User: What is the target, and where does the binder sit on it? These are the sequences.

Target: MALKVIISYDGTGKDRFDRGYYCKNHIPHVRRVWEPFGLLDIRPFFPGIEREAQGTICISQCVFKDKAAMEAAFAAPGTQELMDDIPNFTDLPMQAGILSAMES

Starting nanobody: QVQLVESGGGLVQAGGSLRLSCAASGYTVDRYNTGWFRQAPGKEREGVAAMWKSGYATLYADSVKGRFTISRDKGKNTVYLQMDSLKPEDTATYYCAAGDAPFSPDSQLHWGQGTQVTVSS

Predicted structure:
Amino acid sequence: MALKVIISYDGTGKDRFDRGYYCKNHIPHVRRVWEPFGLLDIRPFFPGIEREAQGTICISQCVFKDKAAMEAAFAAPGTQELMDDIPNFTDLPMQAGILSAMES
Amino acid sequence: QVQLVESGGGLVQAGGSLRLSCAASGYTVDRYNTGWFRQAPGKEREGVAAMWKSGYATLYADSVKGRFTISRDKGKNTVYLQMDSLKPEDTATYYCAAGDAPFSPDSQLHWGQGTQVTVSS
């Protein structure tokens, strides 16, 4: 059963978020580290927010082939490199949520 | 010797809040990734929340995102789980663990002994 993980960064339109670096450097790095463990897709989205408004300024949807693949990817040594790369594009903390389909 | 001691569990009514503490000794809390897990009777132990050692990244199970917050205080060498809007289904023994796999209950983690959280209707 495919598993979705939603990665989000919350802040305001005034907070630093380097979209170019994220899309051109960080996302490809994520693919290199996680695809061997079963990442099927990752897609970034940049919701529009007004400069002063609190909200979500970046969302990335990750799809893993199953829960075991996600767990192995999160445990991989290369995943620490992905976390250490966050300051290169933002000062905001990353939050991730696991979405599971409820099927009988 | 690496040790983790959970505290802050108890009985609380639905809609209430608790803050769990995971006091670490034998290492500093930025050495390992830290996870909170829970296990209800007859259920498998499951990941609830995790924080990577860098402090830049957190991960939450879908069932708790928006209600639970993982944080840490490096000065007290302690990791916290703030649990808000508690539901009866959150009733479980809660464990903290430290290691490289912050959301998977595998055997490579250093585990605490657990603290009971009971949420009444």
């Amino acid at each position: 059963m495919a598993l979705k993980v939603i990665i989000s960064y919350d802040g305001t339109g005034k907070d630093r978020f380097d979209r170019g670096y994220y899309c051109k450097n960080h996302i490809p790095h994520v693919r290199r580290v996680w695809e061997p463990f079963g990442l099927l897709d990752i897609r970034p989205f940049f919701p529009g927010i007004e400069r002063e408004a609190q909200g979500t300024i970046c969302i990335s949807q990750c799809v893993f082939k199953d829960k075991a693949a996600m767990e192995a990817a999160f445990a991989a040594p290369g995943t620490q490199e992905l976390m250490d790369d966050i300051p290169n594009f933002t000062d905001l903390p990353m939050q991730a949520g696991i979405l599971s389909a409820m099927e009988s | 010797q690496v040790q983790l001691v959970e505290s802050g569990g108890g009985l609380v009514q639905a809609g209430g809040s608790l803050r769990l503490s995971c006091a670490a000794s034998g290492y500093t809390v930025d050495r390992y990734n830290t996870g909170w897990f829970r296990q209800a009777p007859g259920k498998e132990r499951e990941g609830v929340a995790a924080m990577w050692k860098s402090g830049y990244a957190t991960l939450y199970a879908d069932s708790v995102k928006g209600r639970f917050t993982i944080s840490r205080d490096k000065g007290k060498n302690t990791v916290y789980l703030q649990m808000d809007s508690l539901k009866p289904e959150d009733t479980a023994t809660y464990y903290c663990a430290a290691g490289d796999a912050p959301f998977s209950p595998d055997s490579q983690l250093h585990w605490g002994q657990g603290t009971q959280v009971t949420v009444s209707s």

Expert: The target is an EthD family reductase from an unclassified Desulfovibrio, possibly one domain of it. The site combines a helical stretch, target M70 to M83, with a strand, target M94 to S100. Binder CDR2 and the adjoining framework pair with that strand through backbone hydrogen bonds, while CDR3 meets target E71, A75 and I98. Numbering is sequential along each chain and follows no antibody scheme. All structures and binding effects here are computed, with no experimental test.

User: What does Y to K at binder position 56 do?

Expert: It is predicted to strengthen binding, and this variant becomes the template, the best design so far. In CDR2, Y56 rests against target I86 and P87. Lysine gives up those contacts but keeps the backbone hydrogen bond to target M94. Binder A57 also loses target M83, and binder T58 loses an additional hydrogen bond to target M94. These losses leave the gain unexplained.

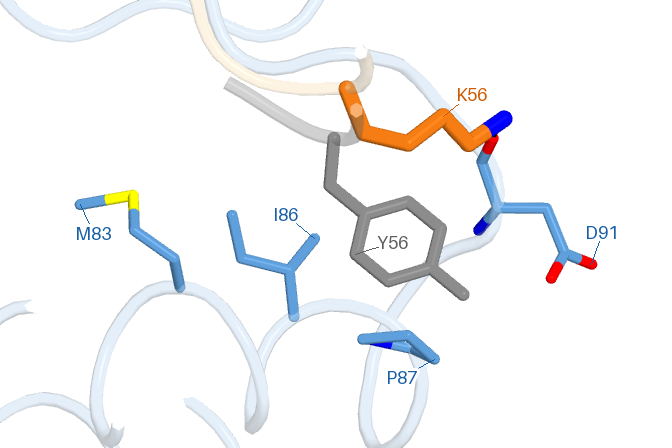
Y to K at position 56 near target M83, I86, P87 and D91, with the old side chain gray, the new orange and target residues blue. These views use one predicted model apiece and draw its polar contacts as dashes; only those that persist from model to model count as bonds in the text.

User: What about K back to Y at position 56, with L to W at position 59?

Expert: Predicted affinity decreases sharply. Binder L59, in CDR2, sits among target F74, A96 and I98, whereas the variant has no reliable bound arrangement. Tryptophan is its only difference from the starting design, which suggests that the large ring does not fit this hydrophobic space.

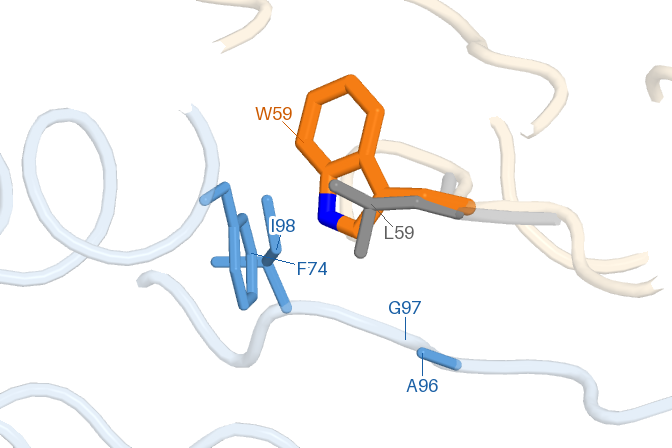
L to W at position 59, laid onto the template's pose, with target F74, A96, G97 and I98.

User: And V to I at position 29, with S to P at position 104?

Expert: Predicted binding is essentially unchanged, so the template stays. Neither residue at CDR1 position 29 makes lasting contact with the target, and proline at CDR3 position 104 lies against target E71 as serine does. Binder W52 gains target M94 and binder P102 gains target F74, without evident benefit.

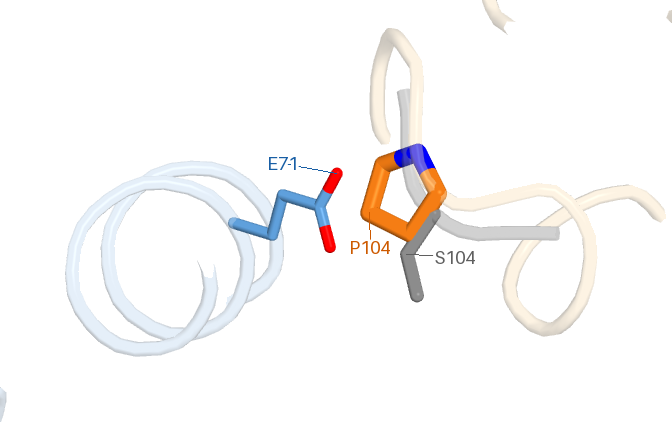
S to P at position 104, beside target E71.

User: How does K to H at position 56 fare with L to W at position 59?

Expert: The pair is computed to be strongly unfavorable. The binder cannot be placed with confidence, so neither the backbone bond from position 56 nor the hydrophobic contacts of position 59 can be traced. Tryptophan is again the likely cause, although histidine is not tested separately.

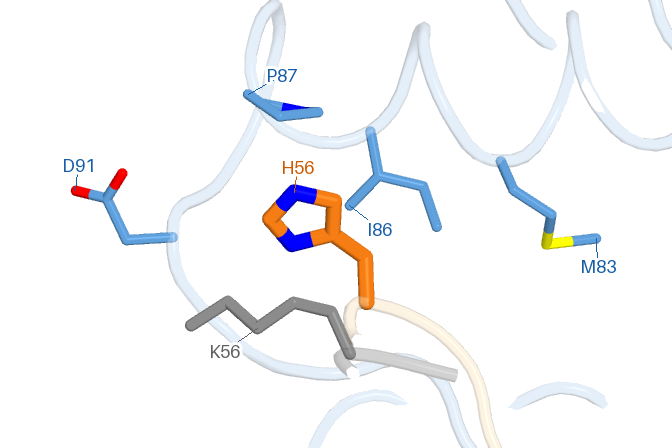
K to H at position 56, with target M83, I86, P87 and D91.

User: What follows from P to K at position 102 and S to I at position 104?

Expert: This variant is predicted to bind far more weakly. In the template, P102 grazes target F74 and S104 touches target E71; afterward, no dependable pose emerges. Two larger side chains may crowd CDR3 against the helix, or losing proline may reshape the loop.

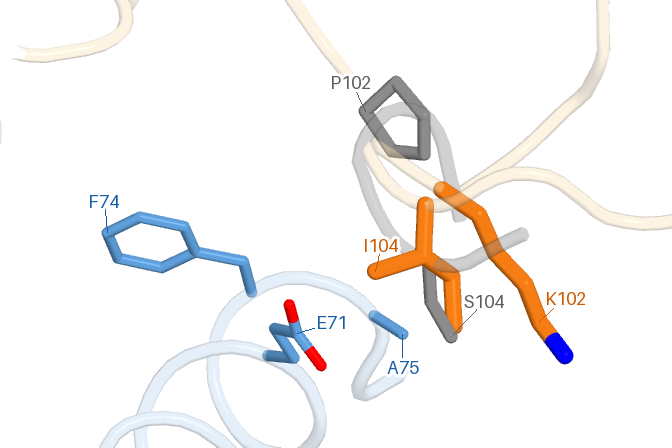
S to I at position 104 and P to K at position 102, with target E71, F74 and A75.

User: What about V to I at position 29, with D to I at position 100?

Expert: Predicted affinity increases, and both replacements enter the template. Binder D100, in CDR3, only brushes target A75, and neither isoleucine holds a steady target contact. Binder W52 gains target M94 and binder P102 gains target F74, but those contacts also appear in the earlier neutral step with I29, so they cannot explain the gain alone. Removing a charge may help CDR3 settle, though neither replacement is isolated.

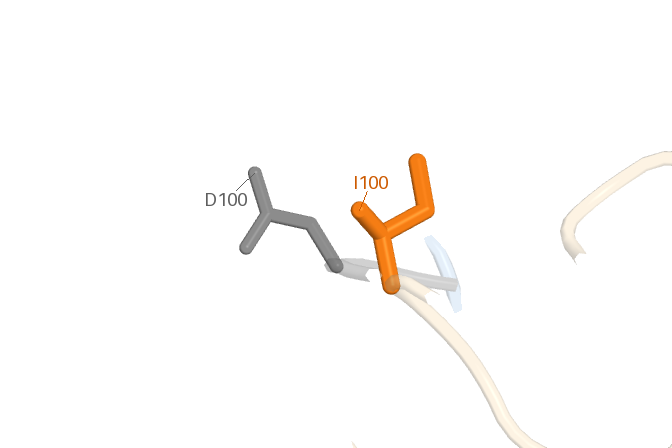
D to I at position 100, with no target residue close enough to draw.

User: And K to N at position 53, with L to Y at position 59?

Expert: This step is predicted to weaken binding greatly. Binder K53, in CDR2, lies against target Q80, and binder L59 occupies the hydrophobic patch, but the variant has no trustworthy placement. Tyrosine's bulk and hydroxyl may suit that patch poorly, and the shorter asparagine could also contribute.

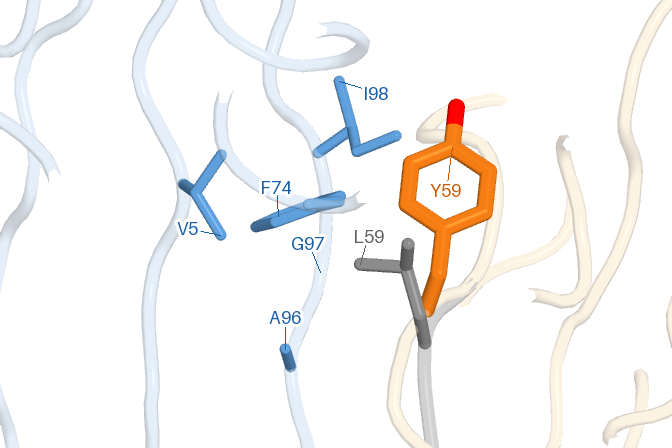
L to Y at position 59, laid onto the template's pose, with target V5, F74, A96, G97 and I98.

User: What happens with T to F at position 58 and L to F at position 59?

Expert: Predicted affinity decreases. Binder F58 keeps the backbone bonds to target M94 and A96 and adds contact with target P93 and Q95. Binder F59 keeps leucine's partners and adds target M70 and G97. However, binder framework residues Y60 and D62 lose their backbone bonds to target I98, and D62 leaves target L99. The rings may pry the paired strands apart, costing more than the added packing returns.

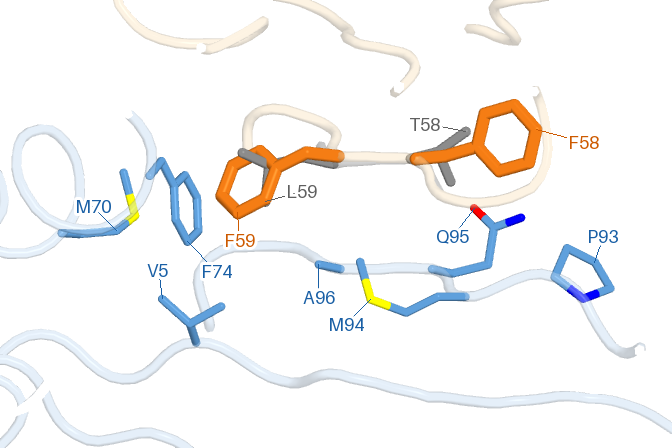
L to F at position 59 and T to F at position 58, with target V5, M70, F74 and P93 to A96.

User: How about F to M at position 103, with S to N at position 104?

Expert: The combination is computed to be unfavorable. Methionine retains phenylalanine's contact with target I98, asparagine adds a hydrogen bond to target E71, and binder I100 reaches target A75. The contacts do not explain the decline, though a flexible methionine may cover I98 less well than a ring.

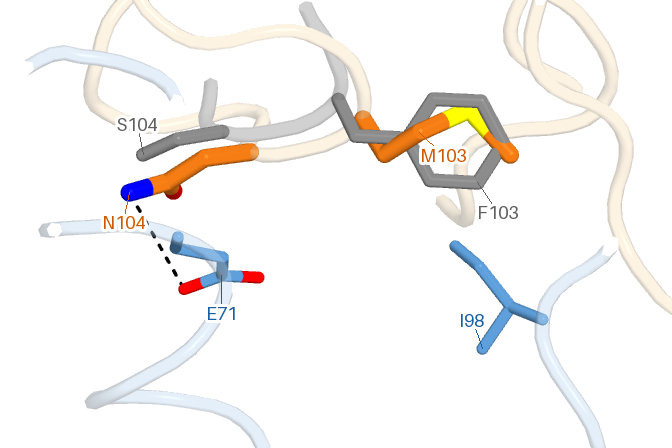
F to M at position 103 and S to N at position 104, with target E71 and I98.

User: What does P to N at position 102 do?

Expert: It is predicted to weaken binding substantially. Proline rests on target F74 in this template, while asparagine finds no stable partner. Binder D62 gains contact with target I98, but that apparently cannot offset losing proline's nonpolar surface and its restraint on this loop.

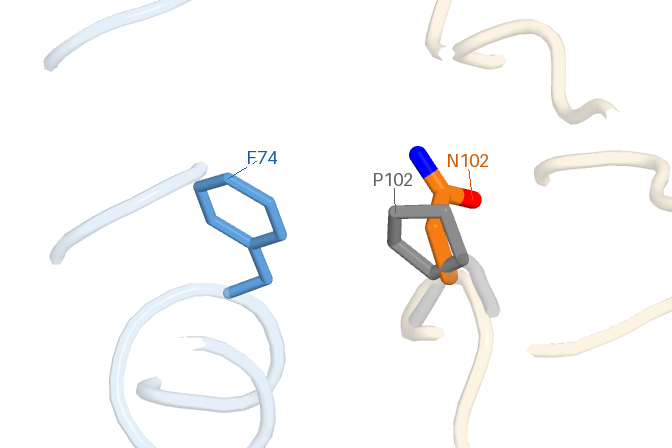
P to N at position 102, beside target F74.

User: And T to G at position 58, with S to W at position 104?

Expert: Predicted affinity falls steeply. Binder T58 pairs with the target strand and binder S104 adjoins target E71, but the variant's binding position is uncertain. Glycine could loosen the strand and tryptophan could crowd the helix; this step cannot separate the two.

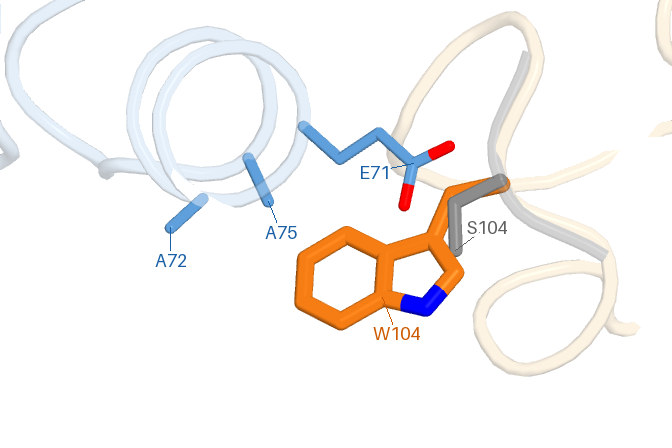
S to W at position 104, laid onto the template's pose, with target E71, A72 and A75.

User: What about A to I at position 101?

Expert: This replacement is computed to be highly unfavorable. In CDR3, alanine's methyl group meets target A75, and with isoleucine no convincing complex forms. The space against the helix is probably too tight for a branched side chain.

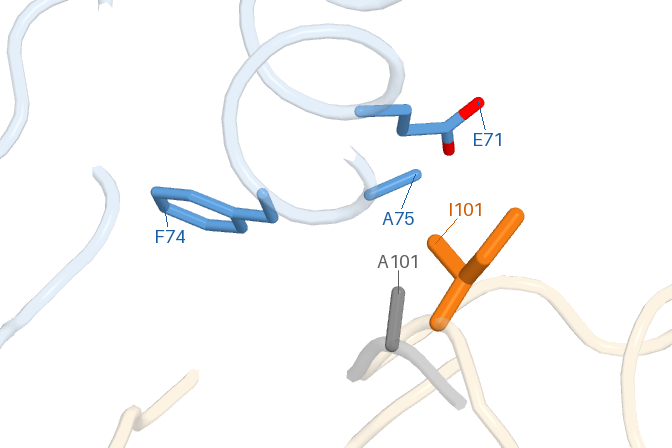
A to I at position 101, with target E71, F74 and A75.

User: How do K to S at position 56 and S to Y at position 104 fare?

Expert: The variant is predicted to bind much more weakly. Serine keeps the backbone bond to target M94, and tyrosine still touches target E71. Elsewhere, binder W52 trades target M94 for T79, and binder A57 and D62 gain target M83 and I98, respectively. Binder A101 and P102 lose target A75 and F74, suggesting that CDR3 shifts off the helix, perhaps to accommodate tyrosine.

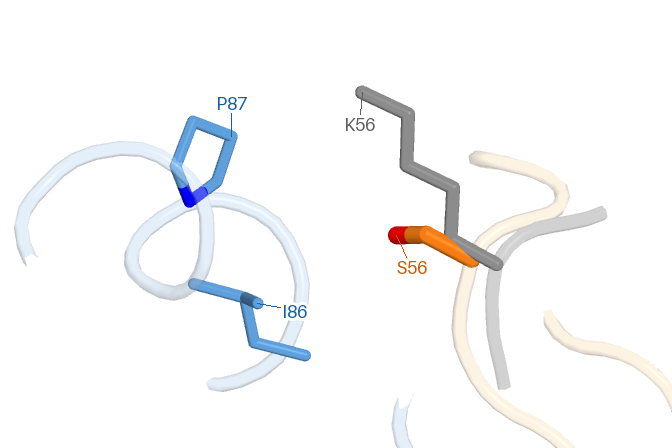
K to S at position 56, with target I86 and P87.

User: And K to N at position 56, with S to G at position 107?

Expert: Predicted affinity stays about level, and the template is retained. Asparagine keeps the bond to target M94 and adds one to the backbone of target M83, while glycine in CDR3 loses serine's faint touch on target A75. Binder W52 again trades target M94 for T79, binder A57 gains target M83, and binder A101 loses target A75. Gains and losses may cancel.

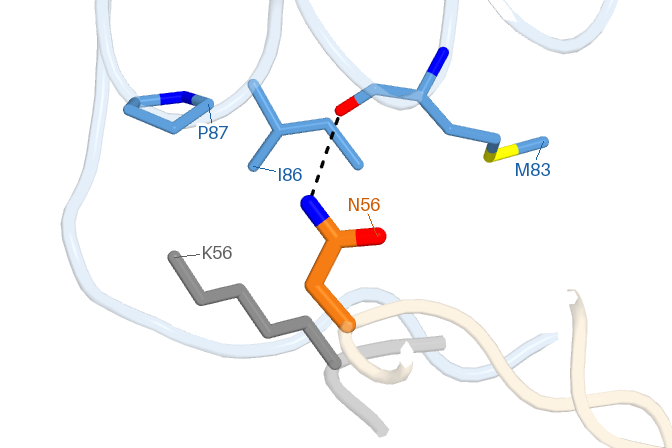
K to N at position 56, with target M83, I86 and P87.

User: What comes of K to R at position 53, with S to N at position 104?

Expert: Together they are predicted to weaken binding. Arginine keeps lysine's contact with target Q80 and adds a hydrogen bond to it, asparagine stays against target E71, and binder D62 gains target S100. Nothing there accounts for the loss, although N104 appears in another unfavorable pair too.

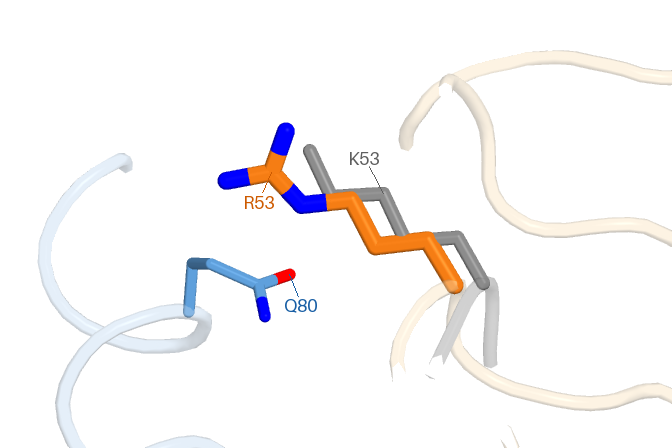
K to R at position 53, beside target Q80.

User: What about L to R at position 59, with F to L at position 103?

Expert: Predicted affinity decreases greatly. Both original residues lean on target I98, and the variant cannot be reliably positioned. Arginine would bring a charge into a nonpolar patch, a plausible penalty, while leucine offers less surface than phenylalanine.

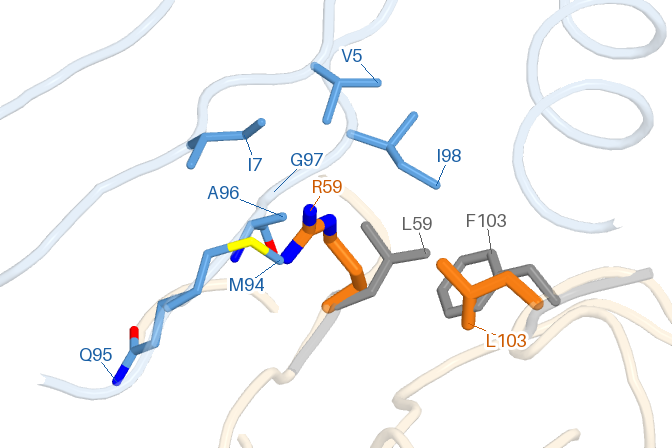
L to R at position 59 and F to L at position 103, laid onto the template's pose, with target V5, I7 and M94 to I98.

User: And F to L at position 103, with S to D at position 104?

Expert: This step is computed to be very unfavorable. Leucine only skims target I98 and E71, and aspartate puts a negative charge beside that same glutamate. Poorer packing and repulsion probably outweigh the new contacts of binder L59 with target G97 and binder I100 with target A75.

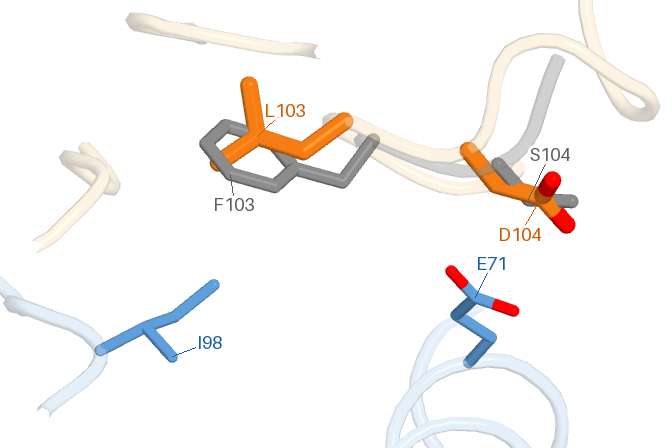
S to D at position 104 and F to L at position 103, with target E71 and I98.

User: How about T to K at position 58, with A to G at position 101?

Expert: The design is predicted to bind more weakly. Lysine preserves the backbone bonds to target M94 and A96, but glycine has only glancing contact with target F74 and A75, where alanine sits against A75. The missing methyl may matter, as may losing threonine's preference for strands.

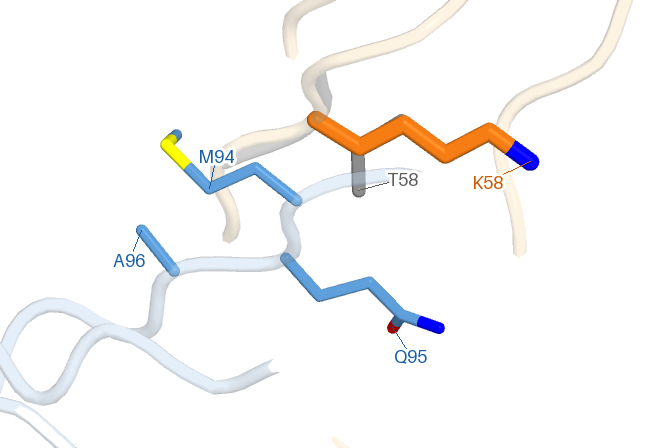
T to K at position 58, with target M94, Q95 and A96.

User: What do N to D at position 33 and P to N at position 102 do?

Expert: The variant is predicted to bind more tightly and becomes the template. Binder N102 keeps proline's contact with target F74, touches target E71 and hydrogen bonds to its backbone. Binder I100 takes over from A101 against target A75. Position 33, in CDR1, has no persistent target contact before or after. Since N102 alone is strongly unfavorable on the same template, D33 makes the difference, perhaps by orienting CDR3 from within the binder. Its effect without N102 is unknown.

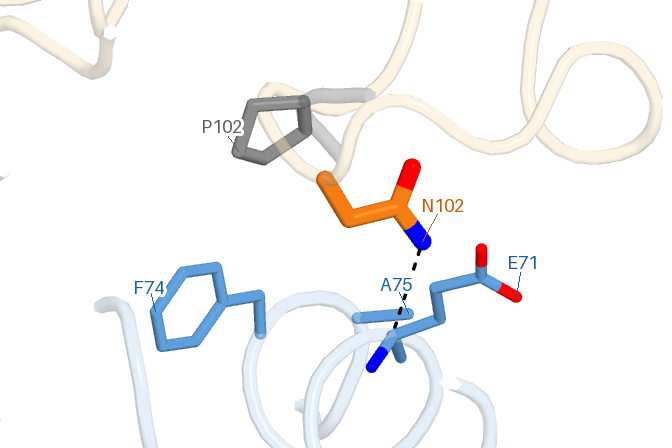
P to N at position 102, with target E71, F74 and A75.

User: Which design is best overall?

Expert: It is the latest template: QVQLVESGGGLVQAGGSLRLSCAASGYTIDRYDTGWFRQAPGKEREGVAAMWKSGKATLYADSVKGRFTISRDKGKNTVYLQMDSLKPEDTATYYCAAGIANFSPDSQLHWGQGTQVTVSS

It carries V to I at position 29, N to D at position 33, Y to K at position 56, D to I at position 100 and P to N at position 102. It is predicted to bind far more tightly than the start, with a confidently modeled interface.

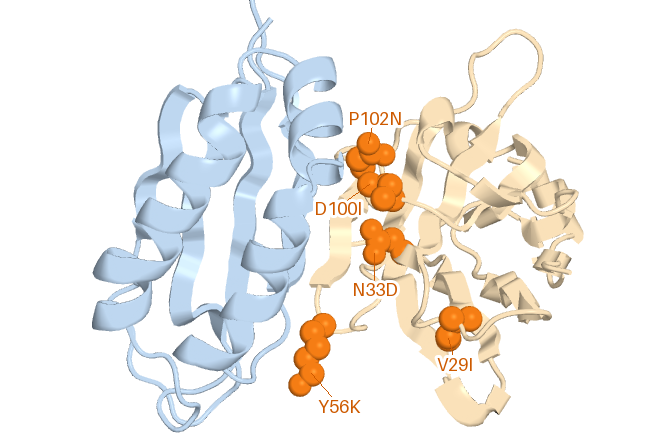
The final complex, with the target pale blue, the binder pale orange and side chains that differ from the start as orange spheres.

User: What does this target want from a binder?

Expert: The predictions favor intact backbone pairing of binder positions 56, 58, 60 and 62 with target M94, A96 and I98, with lysine preferred over tyrosine at 56. Alongside it, hydrophobic binder W52, L59 and F103 cover the surface formed by target F74, M83, M94, A96 and I98. Against the helix, the favored CDR3 has nonpolar I100, small A101, a compact uncharged residue at 104, and N102 when binder D33 accompanies it.

The predictions argue against tryptophan at binder position 59 and isoleucine at 101. Less directly, from paired replacements, they discourage other rings or arginine at 59, losing the ring at 103, and bulk or negative charge at 104. Added contacts are worth little in these models if the strand pairing is disturbed to make them.